Mutational analysis of an antibody Fv against a CBM2 domain-containing protein

The target was a CBM2 domain-containing protein from the Terrabacteria group.

Target sequence: MAYTATSWSNGFTGDVTITNTGGAAVNGWALAFSFPNGQQVTNSWNAAVTQSGAAVTARNAGYNGTIAAGGTVSFGFQGTHGGTNQPPTGWALNGSPCTT

Starting Fv, numbered sequentially along each chain: VH: EVQLVQSGAEVKKPGASVKVSCKASGYTFTYYYIHWVRQAPGQGLEWIGGIDPKLDTTIYRRKFQGRVTMTADTSTSTVYMELSSLRSEDTAVYYCARIHPNDPHYWGQGTLVTVSS VL: DVQVTQSPSSLSASVGDRVTITCRSSQSLYDGDGFNYLSWYLHKPGKAPQLLIYEVSKRASGVPDRFSGSGSGTDFTLTISSLQPEDFATYYCMQDYTDSITFGQGTKVEIK

Predicted structure:
């Protein structure tokens, strides 16, 4: 997966692209990650995002739940931060650690 | 305010193609899929497919694969749906929509496409 | 394709009545993590469809409290607690699980 953020004084947008490097299609995806700096998700697109403390789960939007082998999907979110906005850690797709 | 504004009504003969546009405003165009849904006279809503303007990727309902093409122009924030090999049963109101698992969803005003001999 | 089937196909009711519409999916819309991919729409002639309920039970912005949704997995319900004159419409459930969007066949609600 790849992550890009655009930040301003107390907010940011996060842009995530998931690439299926495996040999089989992914049918239904959930991407887990953790924010290191108290960031809070306030809005999302192309994914259903839930957050508990630092832990975040982004689930497919329904229409983008199948990722063919070698295929990609993207989603994004808006959030807040308190001045420091380092990228999330601990990325896992369907419980399996992701490469960045 | 989020708006989806569609092109005007079309009258076509069987075998022709139609291309309907959907201009989006009031949000970041590349953030959301745009979907197309139609309703034929006396029928329910039928999803045709959707496009991700960021990745320029499409998903089409199997029934329409081979006859439908969706494209996006990020410079004008406009999505197009082209349906080819038209038949009389393709007569319908065609809607573009921004559909998302969270509130809100937004719909265009609809475009009547009439296919008649 | 995941199919969703509504019941009833039509109904007649009076202002103030409680109305219940059901939606059954051919496969579970539950993701195993608390999320179900089911929404409800209202559609009036000459108007674009209007979202009423998303994620089974969450009311869309501006939707009155009389509209509520419930259910999980394969069985879902839209309830109108006290029907109003403006509620004359056709109601659709919609699933968007995995790689398709499917609408139910619709339920036409007519006011006596």
């Amino acid at each position: 997966m790849a992550y890009t953020a655009t930040s301003w004084s107390n907010g940011f947008t996060g842009d995530v692209t998931i690439t299926n490097t495996g040999g089989a299609a992914v049918n239904g995806w959930a991407l887990a990650f953790s924010f290191p700096n108290g960031q809070q998700v306030t809005n999302s697109w192309n994914a259903a995002v839930t957050q508990s403390g630092a832990a975040v789960t982004a689930r497919n939007a329904g229409y983008n739940g199948t990722i063919a082998a070698g295929g990609t999907v993207s989603f994004g979110f808006q959030g807040t931060h308190g001045g420091t906005n380092q990228p999330p850690t601990g990325w896992a797709l369907n419980g399996s650690p992701c490469t960045t | 305010e989020v708006q989806l504004v569609q092109s005007g009504a079309e009258v076509k003969k069987p075998g022709a193609s139609v291309k309907v546009s959907c201009k989006a405003s009031g949000y970041t165009f590349t953030y959301y899929y745009i979907h197309w849904v139609r309703q034929a006279p006396g029928q329910g809503l039928e999803w045709i497919g959707g496009i991700d303007p960021k990745l320029d990727t499409t998903i089409y309902r199997r029934k329409f694969q081979g006859r439908v093409t969706m494209t996006a122009d990020t410079s004008t924030s406009t999505v197009y749906m082209e349906l080819s090999s038209l038949r009389s049963e393709d007569t319908a109101v065609y809607y573009c929509a921004r559909i998302h698992p969270n509130d809100p969803h937004y719909w265009g005003q609809g475009t009547l496409v009439t296919v008649s001999s | 394709d995941v199919q969703v089937t509504q019941s009833p196909s039509s109904l007649s009711a009076s202002v103030g009545d409680r109305v219940t519409i059901t939606c059954r999916s051919s496969q579970s819309l539950y993701d195993g993590d608390g999320f179900n991919y089911l929404s409800w729409y209202l559609h009036k002639p000459g108007k674009a469809p209007q979202l009423l309920i998303y994620e089974v039970s969450k009311r869309a912005s501006g939707v009155p409290d009389r509209f509520s949704g419930s259910g999980s997995g394969t069985d879902f319900t839209l309830t109108i607690s006290s029907l109003q004159p403006e509620d004359f419409a056709t109601y659709y459930c919609m699933q968007d699980y995995t790689d398709s969007i499917t609408f139910g066949q619709g339920t036409k609600v007519e006011i006596k």

All structures and binding outcomes were computed predictions rather than measurements.

(1) VH Y31H replaced a CDR-H1 tyrosine that lay against target W45 and made a backbone hydrogen bond to target N46. When this mutation was introduced into the starting Fv, predicted binding held steady, and the starting Fv remained the parent. Histidine kept those contacts, although VH H100 lost its hydrogen bond to the backbone of target S44. The smaller ring apparently covered the tryptophan adequately.

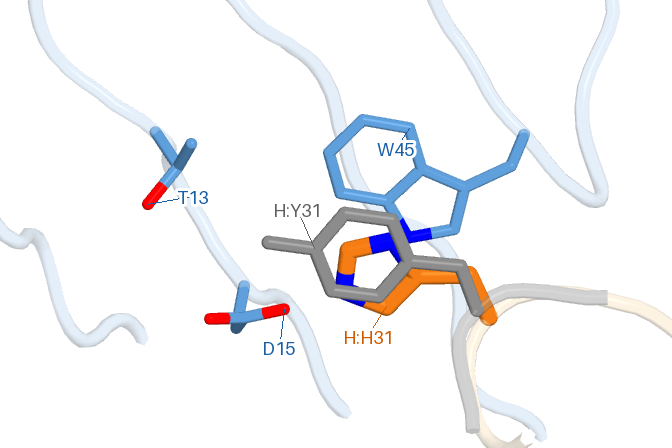
VH Y31H with target T13, D15 and W45, showing the old side chain in gray, the new one in orange and target residues in blue. Dashes in these pictures mark polar contacts in a single prediction; the discussion ignores those that don't recur across predictions.

(2) VH Y31M exchanged the same tyrosine, next to target W45 and N46, for a flexible thioether side chain. The takeaway was that predicted binding deteriorated, and the parent was kept. The variant could not be placed reliably on the target, so no contacts explained the decline. Methionine may have matched the flat indole less well than tyrosine or histidine did.

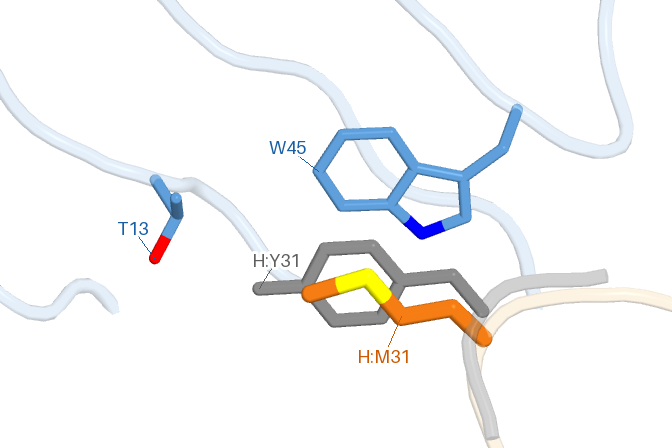
VH Y31M with target T13 and W45.

(3) VH Y33W enlarged a CDR-H1 aromatic residue that rested on target N46, Y63 and N64. By prediction, it likely left complex formation unaffected, and it was not carried forward. Tryptophan stayed against target Y63 and N64 and made a backbone hydrogen bond to target N46, suggesting that this surface accepted a larger ring without rewarding it.

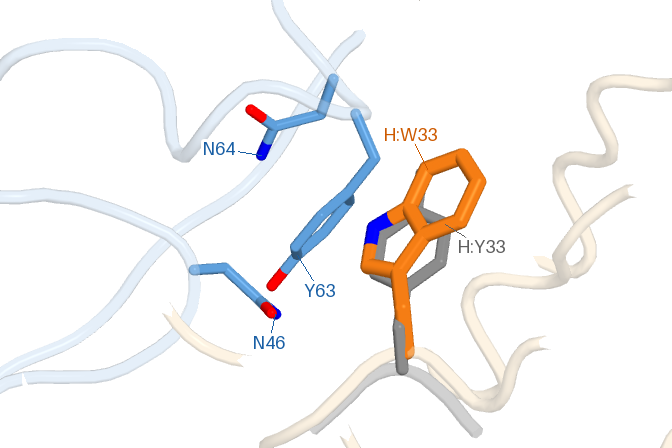
VH Y33W with target N46, Y63 and N64.

(4) VH Y31R/H100N altered CDR-H1 and CDR-H3 together. Both original residues touched target W45 and hydrogen-bonded to target N46, and VH H100 also bonded to the backbone of target S44. When the pair was introduced, predicted binding improved, and this variant became the parent. The new residues preserved those interactions, while VH P101 gained contact with target A47. The compact asparagine may have let CDR-H3 settle closer, and arginine can lie along an indole, but this variant did not separate their contributions.

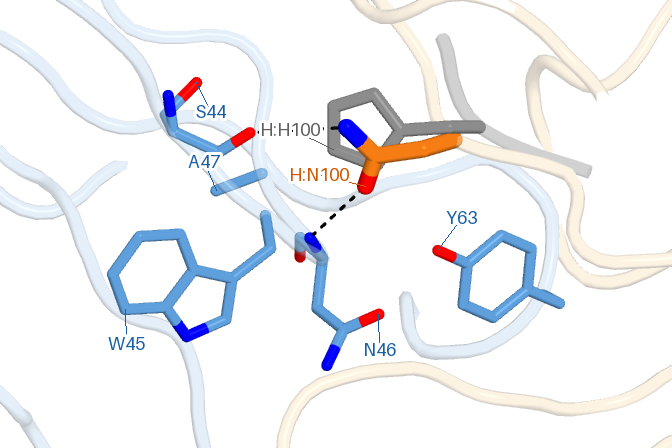
VH H100N with target S44, W45, N46, A47 and Y63.

(5) VL Y97H changed a CDR-L3 tyrosine that only grazed target G62. The upshot was that modeled binding held steady, so the parent was retained. Histidine made only faint contact with target A61, G62 and Y63. Neither ring appeared engaged enough for its identity to matter.

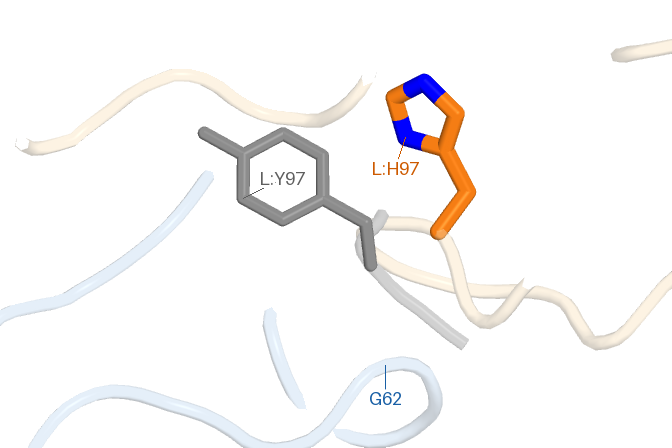
VL Y97H with target G62.

(6) VL D96S replaced a CDR-L3 aspartate that sat against target G62 and shared a main-chain hydrogen bond with it. The mutation was predicted to favor complex formation and was carried forward. Serine merely brushed target A61 and G62, so added contacts did not explain the gain. One possibility was relief from the cost of stripping water from a carboxylate beside an uncharged target loop.

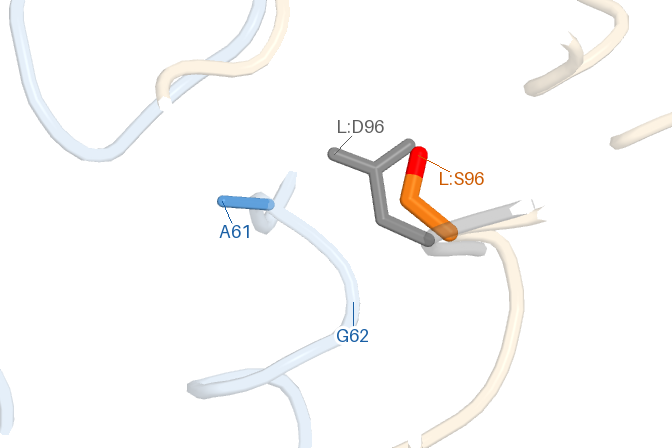
VL D96S with target A61 and G62.

(7) VH N102I replaced a CDR-H3 asparagine that hydrogen-bonded to target S44. When it was introduced into the parent, computed binding declined, and asparagine was kept. Isoleucine lacked the hydrogen bond and scarcely reached target N43 and S44. A branched hydrocarbon probably offered these polar residues little in exchange for the amide.

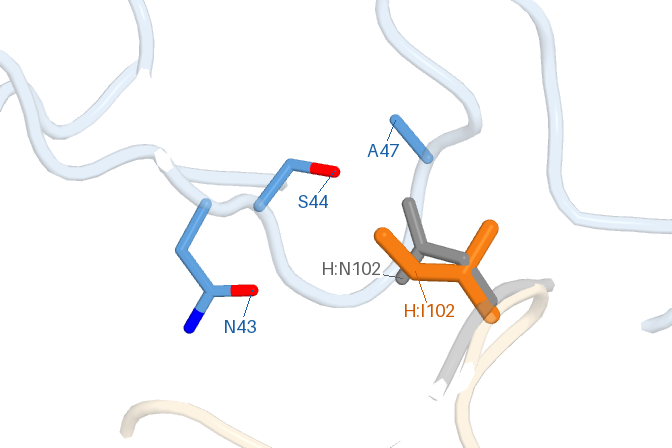
VH N102I with target N43, S44 and A47.

(8) VH H35I/VL D99A changed a CDR-H1 histidine that contacted target Y63 and a CDR-L3 aspartate that lightly touched target G62, Y63 and T66. In the model, the pair likely left complex formation unaffected, and neither mutation was adopted. VH I35 had no persistent target contact, and VL A99 skimmed target G62 and Y63. VH Y33 lost contact with target N64, but VH I99 gained packing against target Y63, as did VL Y37 against target G62. These shifts may have offset one another.

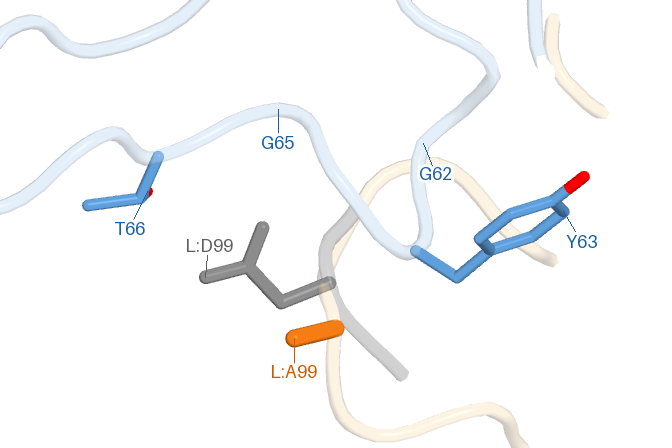
VL D99A with target G62, Y63, G65 and T66.

(9) VL T98S removed a methyl group from a CDR-L3 residue that, in this parent, made only marginal contact with target G62 and Y63. With it in place, predicted binding held steady, and the parent stood. Serine was equally peripheral, suggesting that the methyl group contributed little.

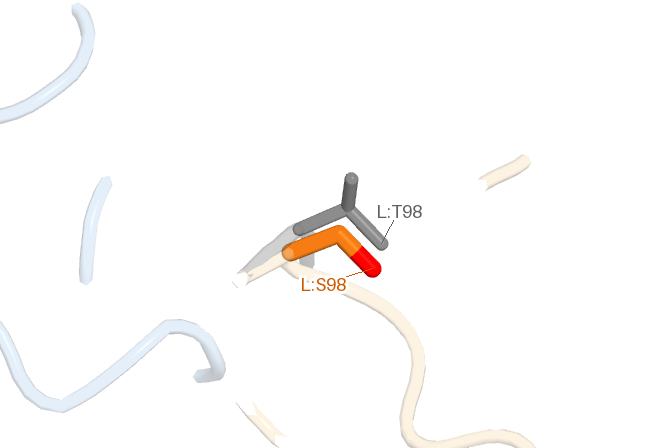
VL T98S, with no target residue close enough to be drawn.

(10) VH N100H/VL F35E restored the original CDR-H3 histidine and placed an acid in CDR-L1. VH N100 had bonded to the backbone of target S44 and N46, and VL F35 had lain against target T50 and R59. The takeaway was a large deterioration in predicted binding, and the variant was discarded. Histidine touched target W45 and N46 and bonded to the backbone of target N46 and A47, while glutamate made no lasting contact. VH P101 lost its packing against target A47 and A48, and VH N102 lost its bond to target S44. A displaced CDR-H3, the missing phenyl ring or both could have been responsible.

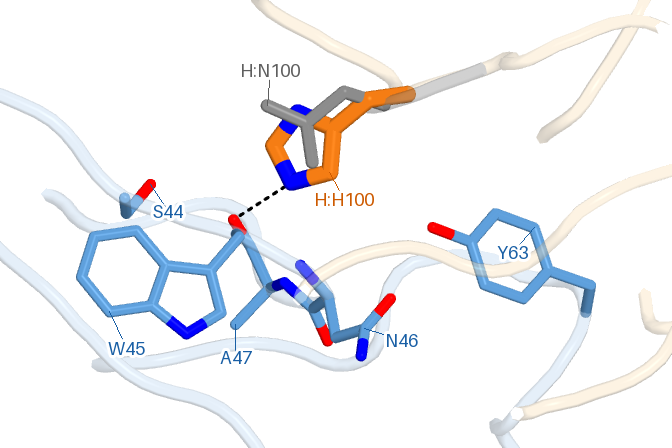
VH N100H with target S44, W45, N46, A47 and Y63.

(11) VH D56G removed a CDR-H2 side chain that had no stable contact with the target. The mutation was predicted to leave complex formation unaffected and was not retained. Glycine was likewise disengaged, so neither the lost charge nor the added flexibility seemed to matter at the interface.

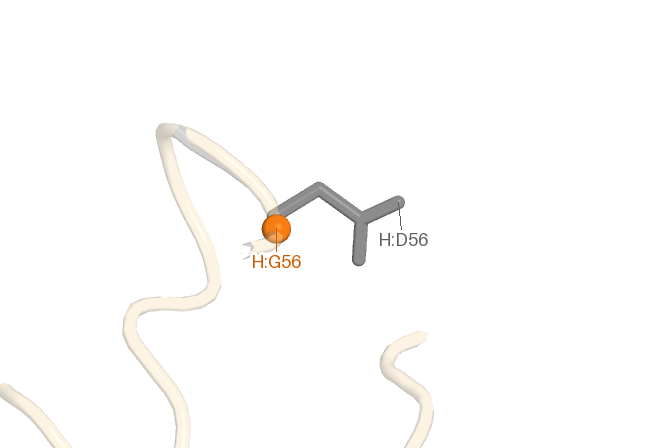
VH D56G, with no target residue near enough to be shown.

(12) VH R31H replaced the arginine that lay on target W45 and made a backbone hydrogen bond to target N46. When it entered the parent, modeled binding held steady, and arginine stayed. Histidine reproduced those interactions. Because histidine had also matched tyrosine in variant 1, the gain in variant 4 plausibly came mainly from VH H100N, although that mutation was never tested alone.

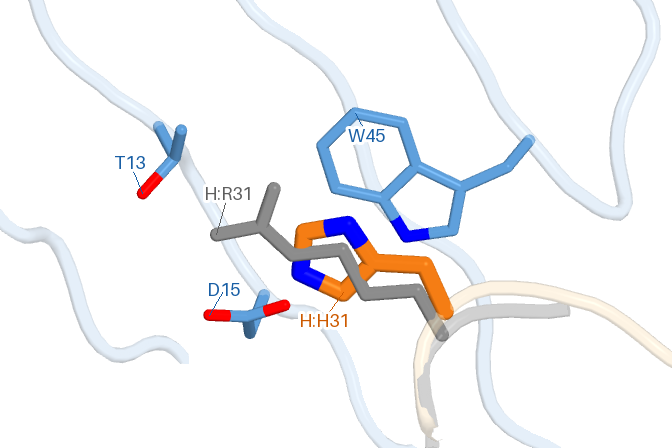
VH R31H with target T13, D15 and W45.

(13) VH R31I/Y33G replaced the arginine on target W45 and the tyrosine covering target N46, Y63 and N64, each of which made a backbone hydrogen bond to target N46. The upshot was that predicted binding deteriorated sharply, and the parent was kept. No dependable arrangement of the complex emerged. Glycine would have removed a broad aromatic surface and loosened CDR-H1, but its effect could not be separated from that of isoleucine.

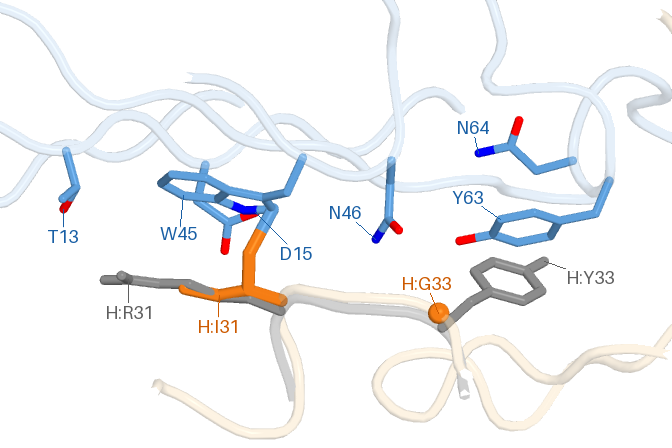
VH R31I/Y33G with target T13, D15, W45, N46, Y63 and N64.

(14) VH R31Y/L55Y restored tyrosine in place of the arginine on target W45 and enlarged a CDR-H2 leucine that rested on target T72, V73 and S74. By prediction, the pair likely disfavored complex formation, and it was dropped. VH Y31 kept the arginine's contacts. VH Y55 hydrogen-bonded to target T17 and touched target S74, but no longer covered target T72 or V73. VH K54 lost contact with target S74, while VH N102 and VL Y37 gained contact with target A48. The bulkier VH Y55 may have fitted the target strand less well, though it was not examined separately.

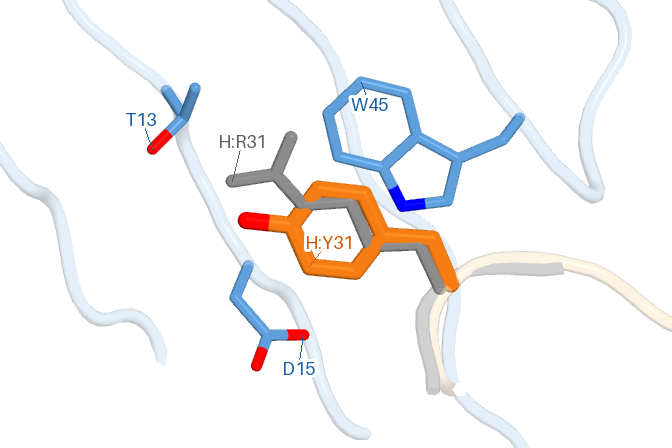
VH R31Y with target T13, D15 and W45.

(15) VH R31L/I59M changed the arginine at target W45 and N46 together with a CDR-H2 isoleucine that just reached target Y63. When both were introduced, predicted binding declined steeply, and neither was kept. Leucine maintained the arginine's contacts, methionine settled against target Y63, and VH K54 gained a hydrogen bond to target T17. VH P101 lost contact with target A48, but the contacts did not readily account for so large a decline or assign it to either mutation.

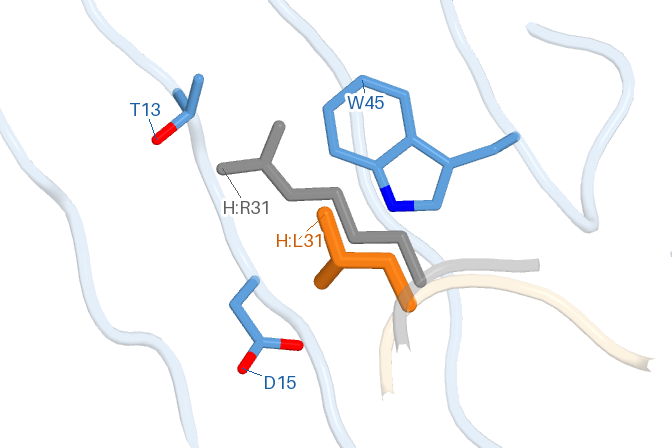
VH R31L with target T13, D15 and W45.

(16) VH Y33G/D52N removed the ring lying on target N46, Y63 and N64 and neutralized a CDR-H2 aspartate that hydrogen-bonded to target S74. The takeaway was that computed binding deteriorated greatly, leaving the parent in place. The modeled complex was too uncertain for contacts to be assigned. The similar result in variant 13 cast suspicion on the shared VH Y33G, although another mutation accompanied it each time.

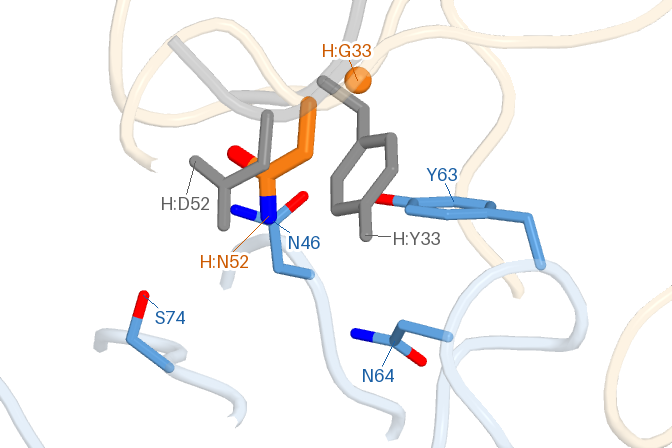
VH Y33G/D52N with target N46, Y63, N64 and S74.

(17) VL S96H placed an imidazole where serine had only brushed target A61 and G62. The mutation was predicted to favor complex formation, and the variant became the parent. Histidine hydrogen-bonded to the backbone of target A61, and VL D99 gained a bond to the backbone of target T66, although VH N102 lost its bond to target S44. Histidine probably combined the reach that serine lacked with freedom from the original aspartate's negative charge.

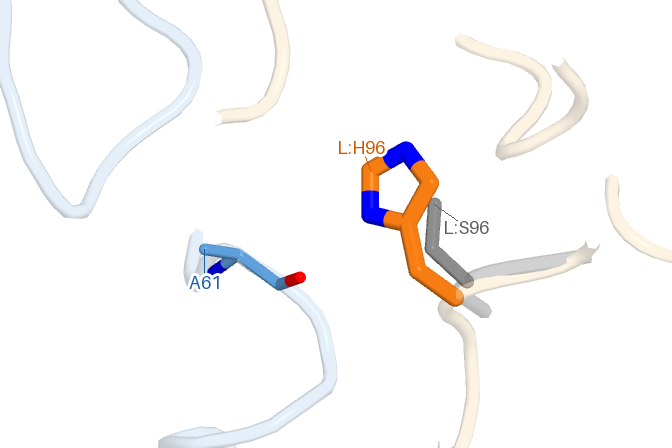
VL S96H with target A61.

(18) VH N100W/P101Y put large aromatic residues into CDR-H3. The asparagine had touched target W45 and bonded to the backbone of target S44 and N46, while the proline had fitted against target A47, A48 and A61. When the pair was introduced, predicted binding declined sharply, and the parent was retained. Tryptophan kept the bond to target S44 and spread across target W45, N46, A47, A48 and A61, whereas tyrosine rested only on target A48. VL D99 gained packing against target T66, but VH I99 lost its backbone hydrogen bond to target Y63. The added bulk, or the loss of proline's rigidity, may have distorted a closely fitting loop.

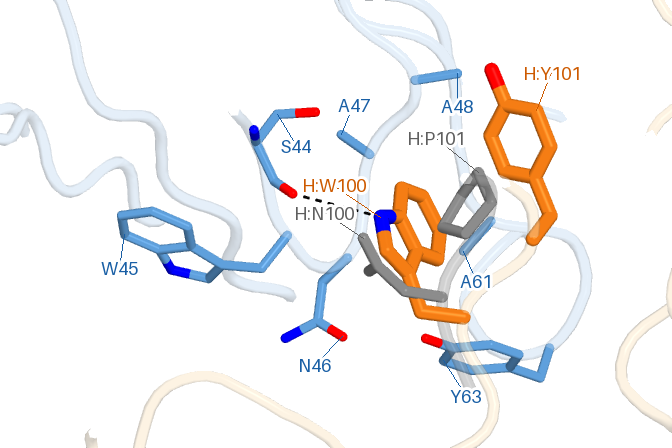
VH N100W/P101Y with target S44, W45, N46, A47, A48, A61 and Y63.

The best design overall was variant 17, which carried VH Y31R/H100N and VL D96H, the last reached by way of serine. Its interface was modeled with confidence, and it was predicted to bind far better than the starting Fv.

Final sequence: VH: EVQLVQSGAEVKKPGASVKVSCKASGYTFTRYYIHWVRQAPGQGLEWIGGIDPKLDTTIYRRKFQGRVTMTADTSTSTVYMELSSLRSEDTAVYYCARINPNDPHYWGQGTLVTVSS VL: DVQVTQSPSSLSASVGDRVTITCRSSQSLYDGDGFNYLSWYLHKPGKAPQLLIYEVSKRASGVPDRFSGSGSGTDFTLTISSLQPEDFATYYCMQHYTDSITFGQGTKVEIK

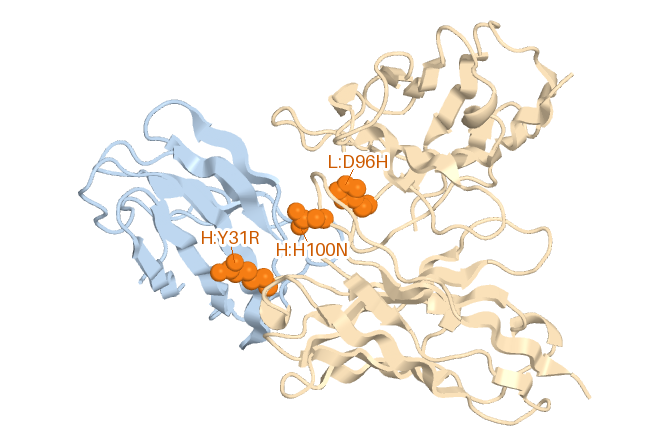
The final complex, with the target in pale blue, the Fv in pale orange and side chains that differ from the start as orange spheres.

Taken together, the predictions favored a binder that fitted closely around target S44 to A48 and the target loop from N60 to T66, often by hydrogen-bonding to their backbone. In CDR-H3, this meant a compact amide at VH 100, proline at VH 101 against the target alanines, and a polar asparagine at VH 102. In CDR-H1, tyrosine or tryptophan served at VH 33, and side chains with a flat group (tyrosine, histidine or arginine) served at VH 31 beside target W45. At VL 96, an uncharged polar residue was preferred, best of all a histidine able to reach the backbone of target A61. Around this core, the final model placed VH D52 and L55 at the strand bearing target S74, VL F35 on target A48, and VL D31 and D33 in salt bridges with target R59, although none of these was tested individually.

The predictions tolerated the mutations tried at VH 35, VH 56 and VL 97 to 99. They argued against aspartate at VL 96, methionine at VH 31 and isoleucine at VH 102. On the less direct evidence of paired mutations, they also discouraged branched aliphatic residues at VH 31, glycine at VH 33, an acid at VL 35, and bulky aromatic residues at VH 55, 100 and 101.